# Reading an antibody interface on a phage tail assembly protein

The target is a phage tail assembly protein from Pseudomonadaceae, possibly a single domain of it. The site is mostly helical and mixes charged, polar and hydrophobic side chains.

Target sequence: MAEPLSFTLKFPFKNAAGDTISKLPIKRLKRKDISAAQTHTKDEAAMEDILVAKLLGITIEDLVEFDIADSKLATEVLREMANGGDLAAVLGRGAVAGAEAAAV

Starting antibody Fv: VH: QVQLKESGPGLVAPSQSLSITCTVSGFSLTDGNVHWVRQPPGKGLEWLGMMLPSRLPVYNSALKSRLSISKDNSKSQVFLKMNSLQTDDTAMYYCASELTFKRIGIDYWGQGTSVTVSS VL: DIVMTQSPSSLAMSVGQKVTMNCKSSQSLYDEDDDKNYLAWYQQKPGQSPKLLIYFASNRYSGVPDRFIGSGSGTDFTLTISSVEAEDLADYFCQQTDDNPLTFGGGTKVEIK

The two are predicted to dock like this:
């Protein structure tokens, strides 16, 4: 059985609500998600943050607490998803690095 | 008045790359989506992808390994690049706008540019 | 991918006759949240670019004559030209606007005899 795709943070953290943010299931975005973000803001960075938060199933408040390395990988996942690409390949490159850090 | 115009090479050899420029007027690339659609001679329409105001390209997954969409907001231009062309890539290539973000469809179309892939 | 199937592939009609063409999607285009069907129709006259005719299955786009009538819901959609005119000689395409990749039907060629 293929496992569901997930995003593993290199640098997990505990959010304001006390939840540990470390491994997040990935939700594929639909055209309606993009349209909703476009009506919400014209700011490029804000739009990407809305879409990344949605694909990771988290709030913007949690996303802004990501380590910059995790933010970069999350944005890469968004862009690969938009390209219709192999998310497992993108996550595998990042997951190998993240898995080594977490495996200590 | 919204207008889009494609400019491309016309003839491309097999295995080479295609580059097409779409020049828009009457709206800002920060306010509308630009789509790329192709139509082989005598056949139907195939959506290739789109460029969002946020610079996020969205591709048809069937073609994504060969496609690159980018833009220059200051020049009002959107660019399509396609690699590894074959004869079945021969088509009319259109750029077209989606200005409402309500998913009504593709409202303004360029005149198209014909691309022939032939040795 | 959402597959769009049009029928018939071609038809020929005399001026003044009613033209009916069909479009079927492989999954529902109805969104319960906003009560809309995400289906568009385009007209492409010979040598020209496509033009948007109908959006949300039944709404005429600006400048489209009243004789163009879109109907249907869910997976089954119809474009009707109530009294065809010589200038309606064209290919007609349906397109789902619900999800990426955007997909078109194979088209219906309308000829005037």
């Amino acid at each position: 059985m293929a496992e569901p795709l997930s995003f593993t943070l290199k640098f997990p953290f505990k959010n304001a609500a006390g939840d540990t943010i470390s491994k997040l299931p990935i939700k594929r975005l639909k055209r309606k998600d993009i349209s909703a973000a476009q009506t919400h803001t014209k700011d490029e960075a804000a739009m990407e943050d809305i879409l990344v938060a949605k694909l990771l199933g988290i709030t913007i408040e949690d996303l802004v607490e990501f380590d910059i390395a995790d933010s970069k990988l999350a944005t890469e996942v968004l862009r690969e998803m938009a390209n219709g690409g192999d998310l497992a390949a993108v996550l595998g490159r990042g997951a190998v690095a993240g898995a080594e850090a977490a495996a200590v | 008045q919204v207008q889009l115009k494609e400019s491309g090479p016309g003839l491309v050899a097999p295995s080479q790359s295609l580059s097409i420029t779409c020049t828009v007027s009457g709206f800002s690339l920060t306010d509308g989506n630009v789509h790329w659609v192709r139509q082989p001679p005598g056949k139907g329409l195939e959506w290739l992808g789109m460029m969002l105001p946020s610079r996020l390209p969205v591709y048809n997954s069937a073609l994504k390994s060969r496609l690159s969409i980018s833009k220059d907001n200051s020049k009002s231009q959107v660019f399509l690049k396609m690699n590894s062309l074959q004869t079945d890539d021969t088509a009319m290539y259109y750029c077209a706008s989606e200005l409402t973000f309500k998913r009504i469809g593709i409202d303004y179309w360029g005149q198209g540019t014909s691309v022939t892939v032939s040795s | 991918d959402i597959v769009m199937t049009q029928s018939p592939s071609s038809l020929a009609m005399s001026v003044g006759q009613k033209v009916t063409m069909n479009c079927k999607s492989s999954q529902s285009l109805y969104d319960e949240d906003d009560d809309k069907n995400y289906l568009a129709w385009y007209q492409q006259k010979p040598g020209q670019s496509p033009k948007l005719l109908i959006y949300f299955a039944s709404n005429r786009y600006s400048g489209v004559p009243d004789r163009f009538i879109g109907s249907g819901s869910g997976t089954d959609f119809t474009l009707t030209i109530s009294s065809v005119e010589a200038e309606d000689l064209a290919d007609y395409f349906c397109q789902q606007t619900d999800d990426n990749p955007l997909t078109f039907g194979g088209g219906t060629k309308v000829e005037i005899k």

H: and L: mark the antibody's heavy and light chains, each numbered sequentially, and residues without a prefix belong to the target. The structures are computed, so every effect on binding is a prediction, not a measurement. Each mutant is built on and compared with the baseline, the best design up to that point.

## 1. H:D31N

What happens when an aspartate in CDR-H1 becomes its neutral amide?

Prediction: The mutation is tolerated, with no clear change. Neither the starting design nor the mutant settles into a reliable binding position, so there are no contacts to compare. The baseline stays.

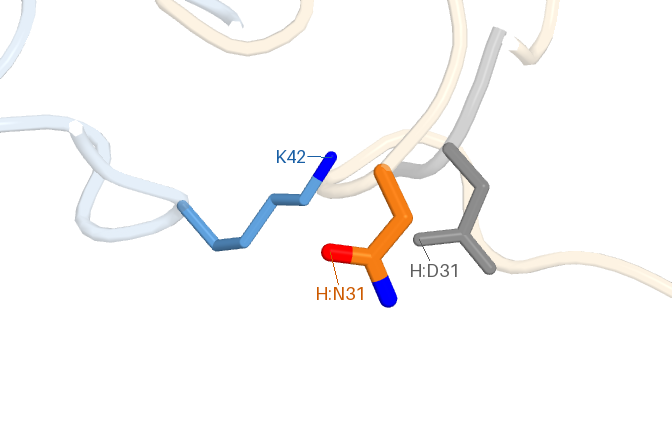
H:D31N near K42, with the old side chain in gray, the new one in orange and target residues in blue. In every panel, a dashed line is a polar contact in that particular model; the description keeps to bonds found in a majority of the models.

## 2. H:D31Q

How does a longer amide fare at the same position?

Prediction: Glutamine is also expected to be neutral. The antibody's placement remains uncertain, so this says little about the position's preferences. The starting design remains the baseline.

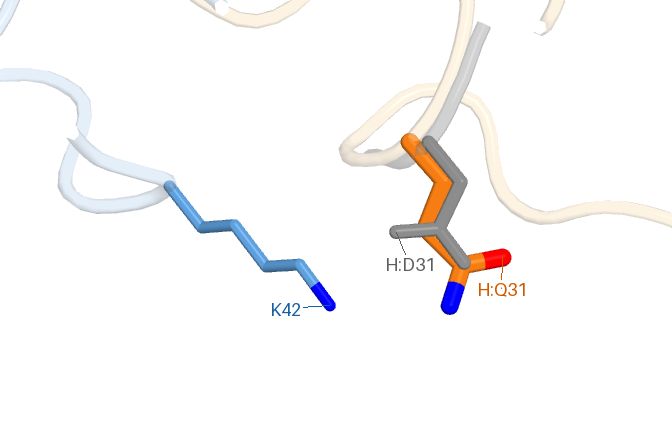
H:D31Q shown with target K42.

## 3. H:F101E

What follows from replacing an aromatic ring in CDR-H3 with an acid?

Prediction: The exchange stabilizes the complex and becomes the baseline. The model now places the antibody on the target, yet H:E101 has no lasting contact there. Its own interactions do not explain the gain.

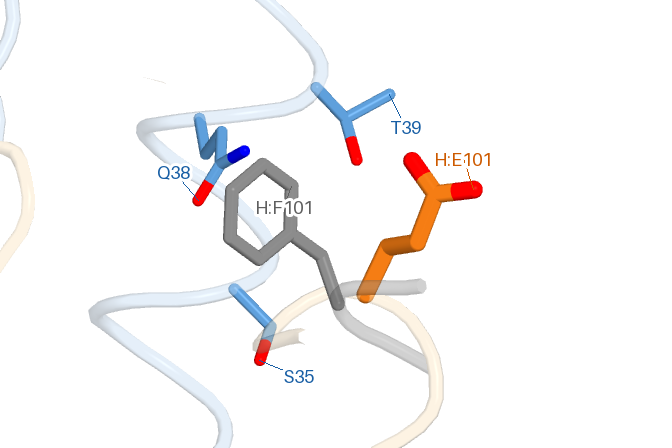
H:F101E beside target S35, Q38 and T39.

## 4. H:L52I/H:E101I/L:D31R

What do isoleucines in CDR-H2 and CDR-H3 do alongside a charge reversal in CDR-L1?

Prediction: The combination is severely damaging and is dropped. In the baseline, H:L52 rests against I34 and L:D31 forms a salt bridge with K32. The mutant has no dependable binding geometry. Arginine facing lysine could be repulsive, but either isoleucine may also contribute.

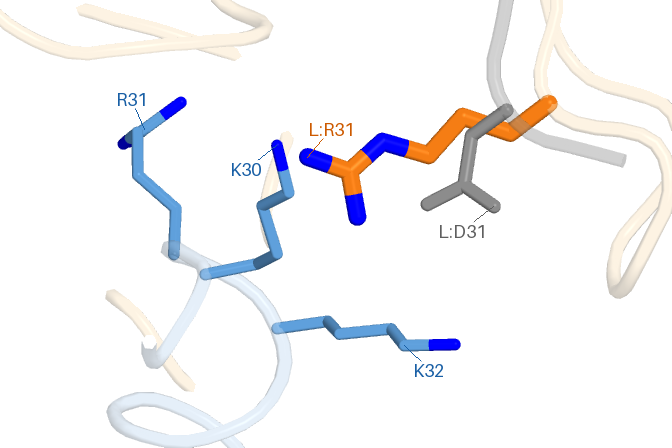
L:D31R with target K30, R31 and K32.

## 5. H:S54M/H:Y59N

What if CDR-H2 trades serine for methionine and tyrosine for asparagine?

Prediction: This pair is advantageous and is carried forward. H:S54 touches only M47, whereas methionine lies along E44, M47, E48 and L51. A flexible, nonpolar chain plausibly suits this patch, which includes the carbon stems of the glutamates.

H:Y59 has a backbone hydrogen bond to N83. Asparagine both hydrogen bonds to and packs against N83, and its backbone pairs with that of A82. Meanwhile, H:R55 exchanges its E44 salt bridge for a backbone hydrogen bond to R79, and H:D31 loses a salt bridge with K42. Neither mutation can claim the gain alone.

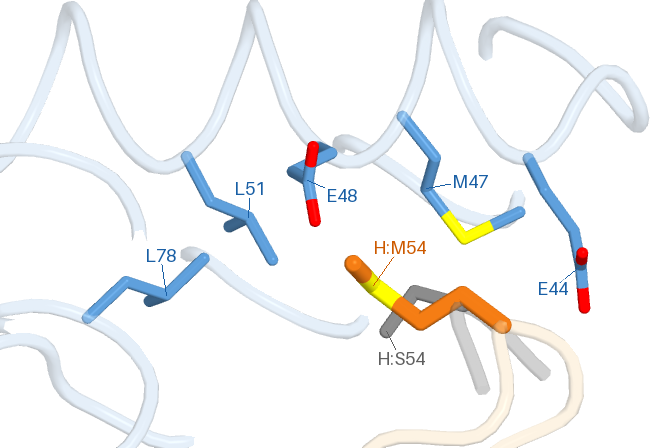
H:S54M among target E44, M47, E48, L51 and L78.

## 6. H:M54S/H:N59Y/H:R103Y

How does reversing those mutations combine with a tyrosine in CDR-H3?

Prediction: The complex is strongly destabilized, so the baseline holds. Serine retreats to M47 alone, and H:Y59 touches N83 without asparagine's hydrogen bonds. H:R103 lies against R31, K32 and S35, but its replacement reaches only S35. H:R55 regains its E44 salt bridge while releasing R79. The thinner contact across both loops probably accounts for the loss.

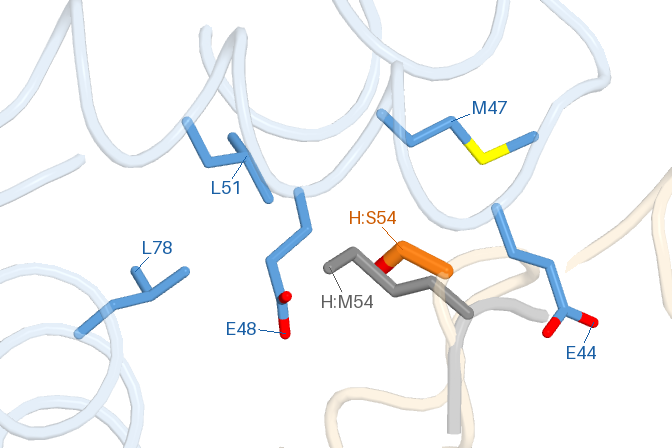
H:M54S with target E44, M47, E48, L51 and L78.

## 7. H:L52F

What does an aromatic ring do in place of this CDR-H2 leucine?

Prediction: Phenylalanine is damaging and is not kept. Both residues contact I34, but the mutant loses H:L56 against L78, H:R103 against R31, and the backbone bond between H:N59 and A82. Recovering the salt bridge from H:D31 to K42 does not compensate. The ring may be too bulky to let neighboring residues seat properly.

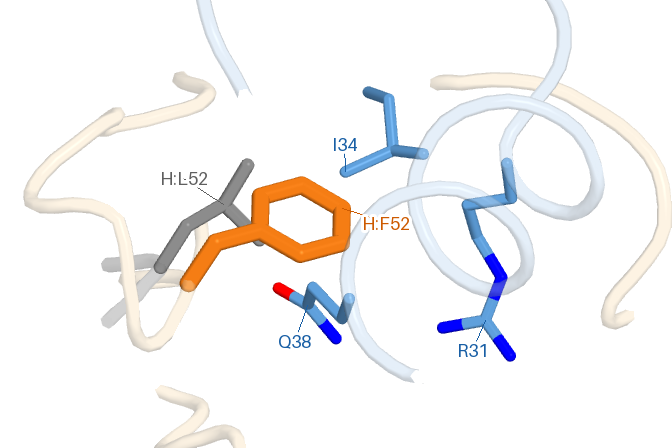
H:L52F beside target R31, I34 and Q38.

## 8. H:R55P/H:E101F/H:K102E

What comes of a proline in CDR-H2, with phenylalanine restored and a charge reversed in CDR-H3?

Prediction: Together they stabilize the complex, giving a new baseline. Proline preserves the backbone hydrogen bond to R79. H:E101, which in the preceding baseline touches Q38 and forms a salt bridge with K42, gives way to a ring that keeps only the Q38 contact. Neither H:K102 nor H:E102 engages the target consistently, and H:M54 slips off L51.

The contacts offer no clear explanation. Proline might stiffen the loop, and removing positive charges might suit the site's basic residues.

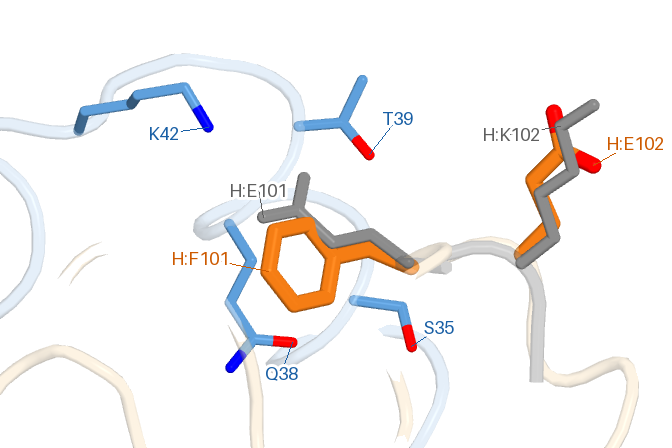
H:E101F/H:K102E near target S35, Q38, T39 and K42.

## 9. H:L56M/L:L102Y

What happens when leucines in CDR-H2 and CDR-L3 become methionine and tyrosine?

Prediction: The pair is highly damaging and is discarded. H:L56 normally nestles against L78, R79 and A82, while L:L102 leans on R31. The mutant cannot be positioned with confidence. Leucine's compact branch may matter at either site or both.

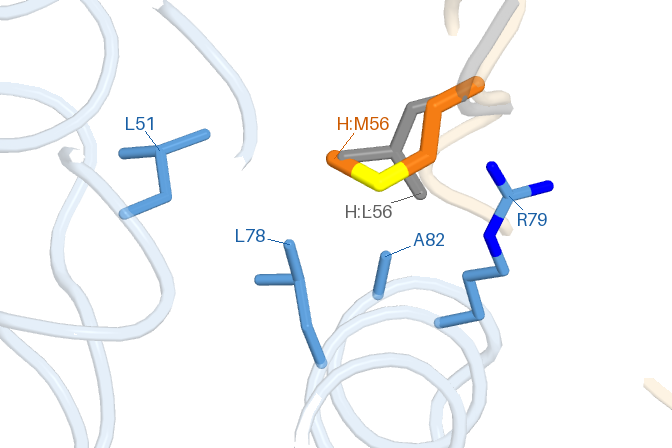
H:L56M with target L51, L78, R79 and A82.

## 10. L:D31E

What is the effect of lengthening this CDR-L1 acid by one carbon?

Prediction: Glutamate is tolerated without clear benefit, leaving the baseline unchanged. Aspartate forms a salt bridge with K32, whereas glutamate only grazes it. That particular bridge therefore seems dispensable, at least while the negative charge remains.

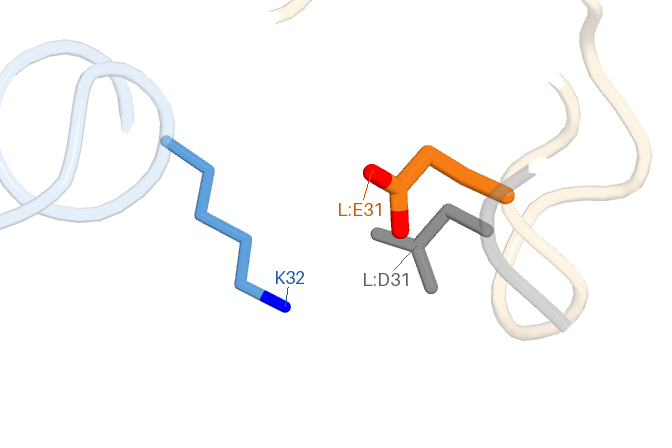
L:D31E next to target K32.

## 11. L:D99P

How does CDR-L3 respond to proline in place of aspartate?

Prediction: This single mutation sharply destabilizes the complex and is set aside. L:D99 hydrogen bonds to the backbone of R31, while proline makes no persistent contact. New hydrogen bonds from L:D98 to the R31 backbone and from H:N73 to E44 fail to offset the change. Proline removes a charge and constrains the loop, either of which could be costly beside this basic stretch.

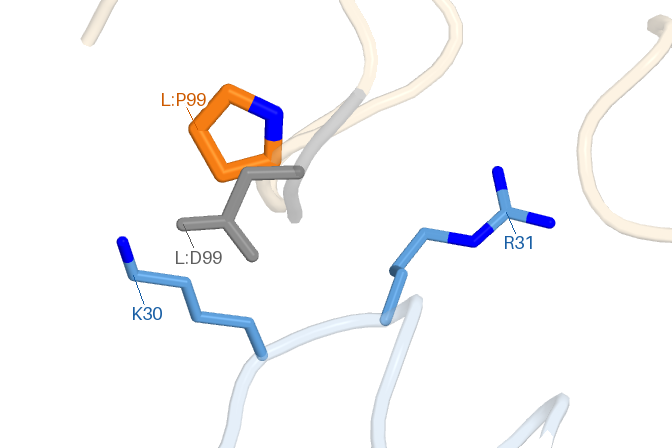
L:D99P near target K30 and R31.

## 12. H:D31Y/H:N59Y/L:L102Q

What do tyrosines in CDR-H1 and CDR-H2 do together with a glutamine in CDR-L3?

Prediction: The result is very damaging, and the baseline stands. The replaced residues supply a salt bridge to K42 (H:D31), hydrogen bonds to A82 and N83 (H:N59), and packing against R31 (L:L102). With all of them changed, no trustworthy binding arrangement emerges, and the blame cannot be assigned to one.

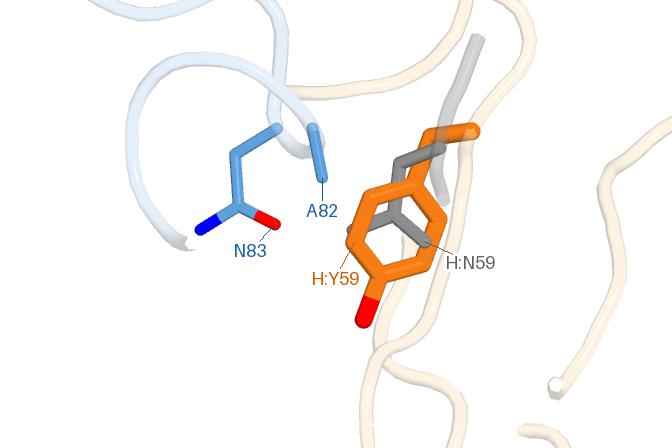
H:N59Y beside target A82 and N83.

## 13. H:P53V/H:G105A/L:N100L

What follows from placing aliphatic residues in CDR-H2, CDR-H3 and CDR-L3?

Prediction: The complex is greatly stabilized, and this mutant becomes the baseline. H:P53 only brushes Q38 and E44, but valine packs against Q38 and M47. Position H:105 has no sustained target contact before or after. L:L100 skims R31 and I34 as asparagine does, and also grazes L29.

Around them, H:M50 and H:I104 settle against R31, and the H:F101 backbone hydrogen bonds to S35. H:R103 releases R31 and K32, and L:T97 loses its backbone bond to R31. Better nonpolar packing is a plausible cause, although no mutation is tested alone.

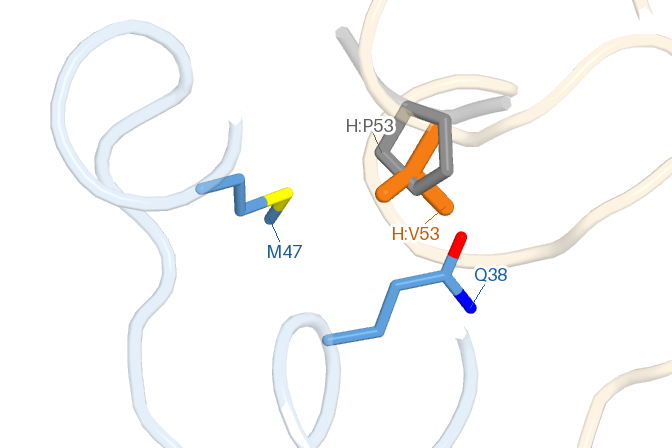
H:P53V with target Q38 and M47.

## 14. H:L56F/L:T97Y

How do aromatic residues fare at these CDR-H2 and CDR-L3 positions?

Prediction: They destabilize the complex substantially and are not retained. Phenylalanine keeps leucine's contacts with L78, R79 and A82 and adds E48. Tyrosine, like threonine, hardly reaches R31. H:M54 shifts from E44 toward Q38 and L51, and the backbone bonds from H:P55 to R79 and H:F101 to S35 disappear. The added bulk may push the loops out of register.

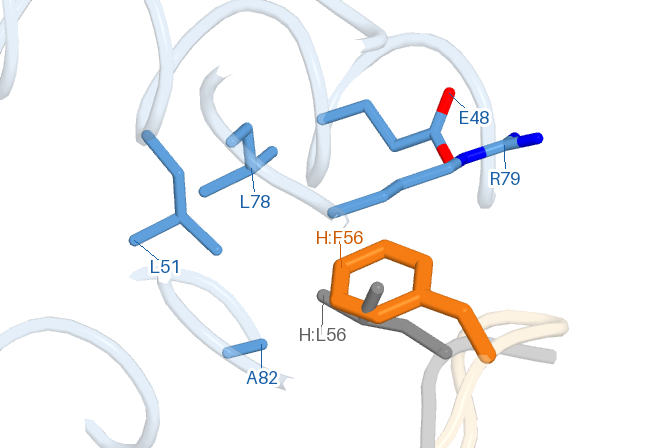
H:L56F among target E48, L51, L78, R79 and A82.

## 15. H:H35G/H:I104M/L:L100Y

What happens with glycine in CDR-H1, methionine in CDR-H3 and tyrosine in CDR-L3?

Prediction: The set is damaging, so the baseline is kept. Methionine retains isoleucine's packing against R31, K32 and S35 and adds a backbone hydrogen bond to R31. Tyrosine presses on R31, where leucine only skims it. However, H:M50 leaves R31, H:M54 trades E44 for L51, and H:V53 swaps its Q38 packing for a backbone bond.

Neither residue at H:35 holds a target contact, though glycine could remove internal support. The mixed contact changes do not single out a cause.

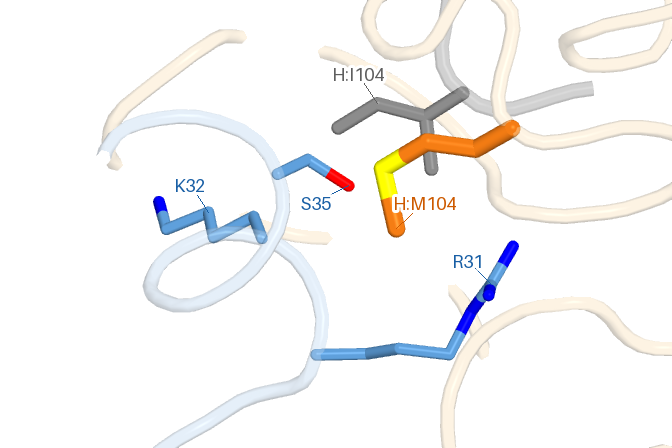
H:I104M against target R31, K32 and S35.

## The resulting design

Mutant 13 is the best overall, with a confidently modelled interface and much better predicted binding than the start. It carries H:P53V/H:S54M/H:R55P/H:Y59N/H:K102E/H:G105A/L:N100L, with H:F101 back to its original identity.

Final sequence: VH: QVQLKESGPGLVAPSQSLSITCTVSGFSLTDGNVHWVRQPPGKGLEWLGMMLVMPLPVNNSALKSRLSISKDNSKSQVFLKMNSLQTDDTAMYYCASELTFERIAIDYWGQGTSVTVSS VL: DIVMTQSPSSLAMSVGQKVTMNCKSSQSLYDEDDDKNYLAWYQQKPGQSPKLLIYFASNRYSGVPDRFIGSGSGTDFTLTISSVEAEDLADYFCQQTDDLPLTFGGGTKVEIK

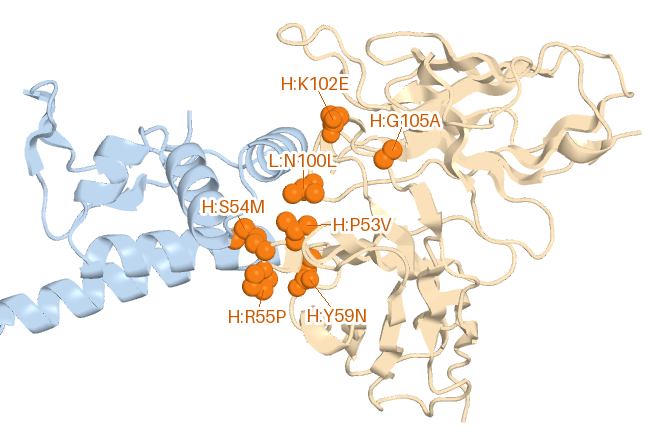
The whole final complex, with the target in pale blue, the antibody in pale orange and side chains that differ from the start as orange spheres.

## What this target wants

The predictions favor a largely nonpolar CDR-H2: H:L52 against I34, H:V53 against Q38 and M47, H:M54 along E44, M47 and E48, and H:L56 against L78, R79 and A82. Hydrogen bonds complete this surface, from the H:P55 backbone to R79 and from the small, polar H:N59 to A82 and N83.

Around R31, the favored design combines packing with complementary charge. H:M50, H:I104 and L:L102 lie against R31, H:F101 against Q38, and L:Y38 against K32. Acids meet the basic residues: H:E98 with R31, L:D98 with K30, H:D31 with K42, and L:D31 with K32, where glutamate also serves. Several of these positions are never varied, so their roles rest on modelled contacts alone.

The clearest things to avoid are phenylalanine at H:52 and proline at L:99. The predictions also disfavor replacing H:L56 or L:L102, returning tyrosine to H:59, and placing arginine at L:31, though that evidence comes only from combined mutations. Added bulk deserves caution, since a larger side chain can gain a contact while its neighbors lose theirs.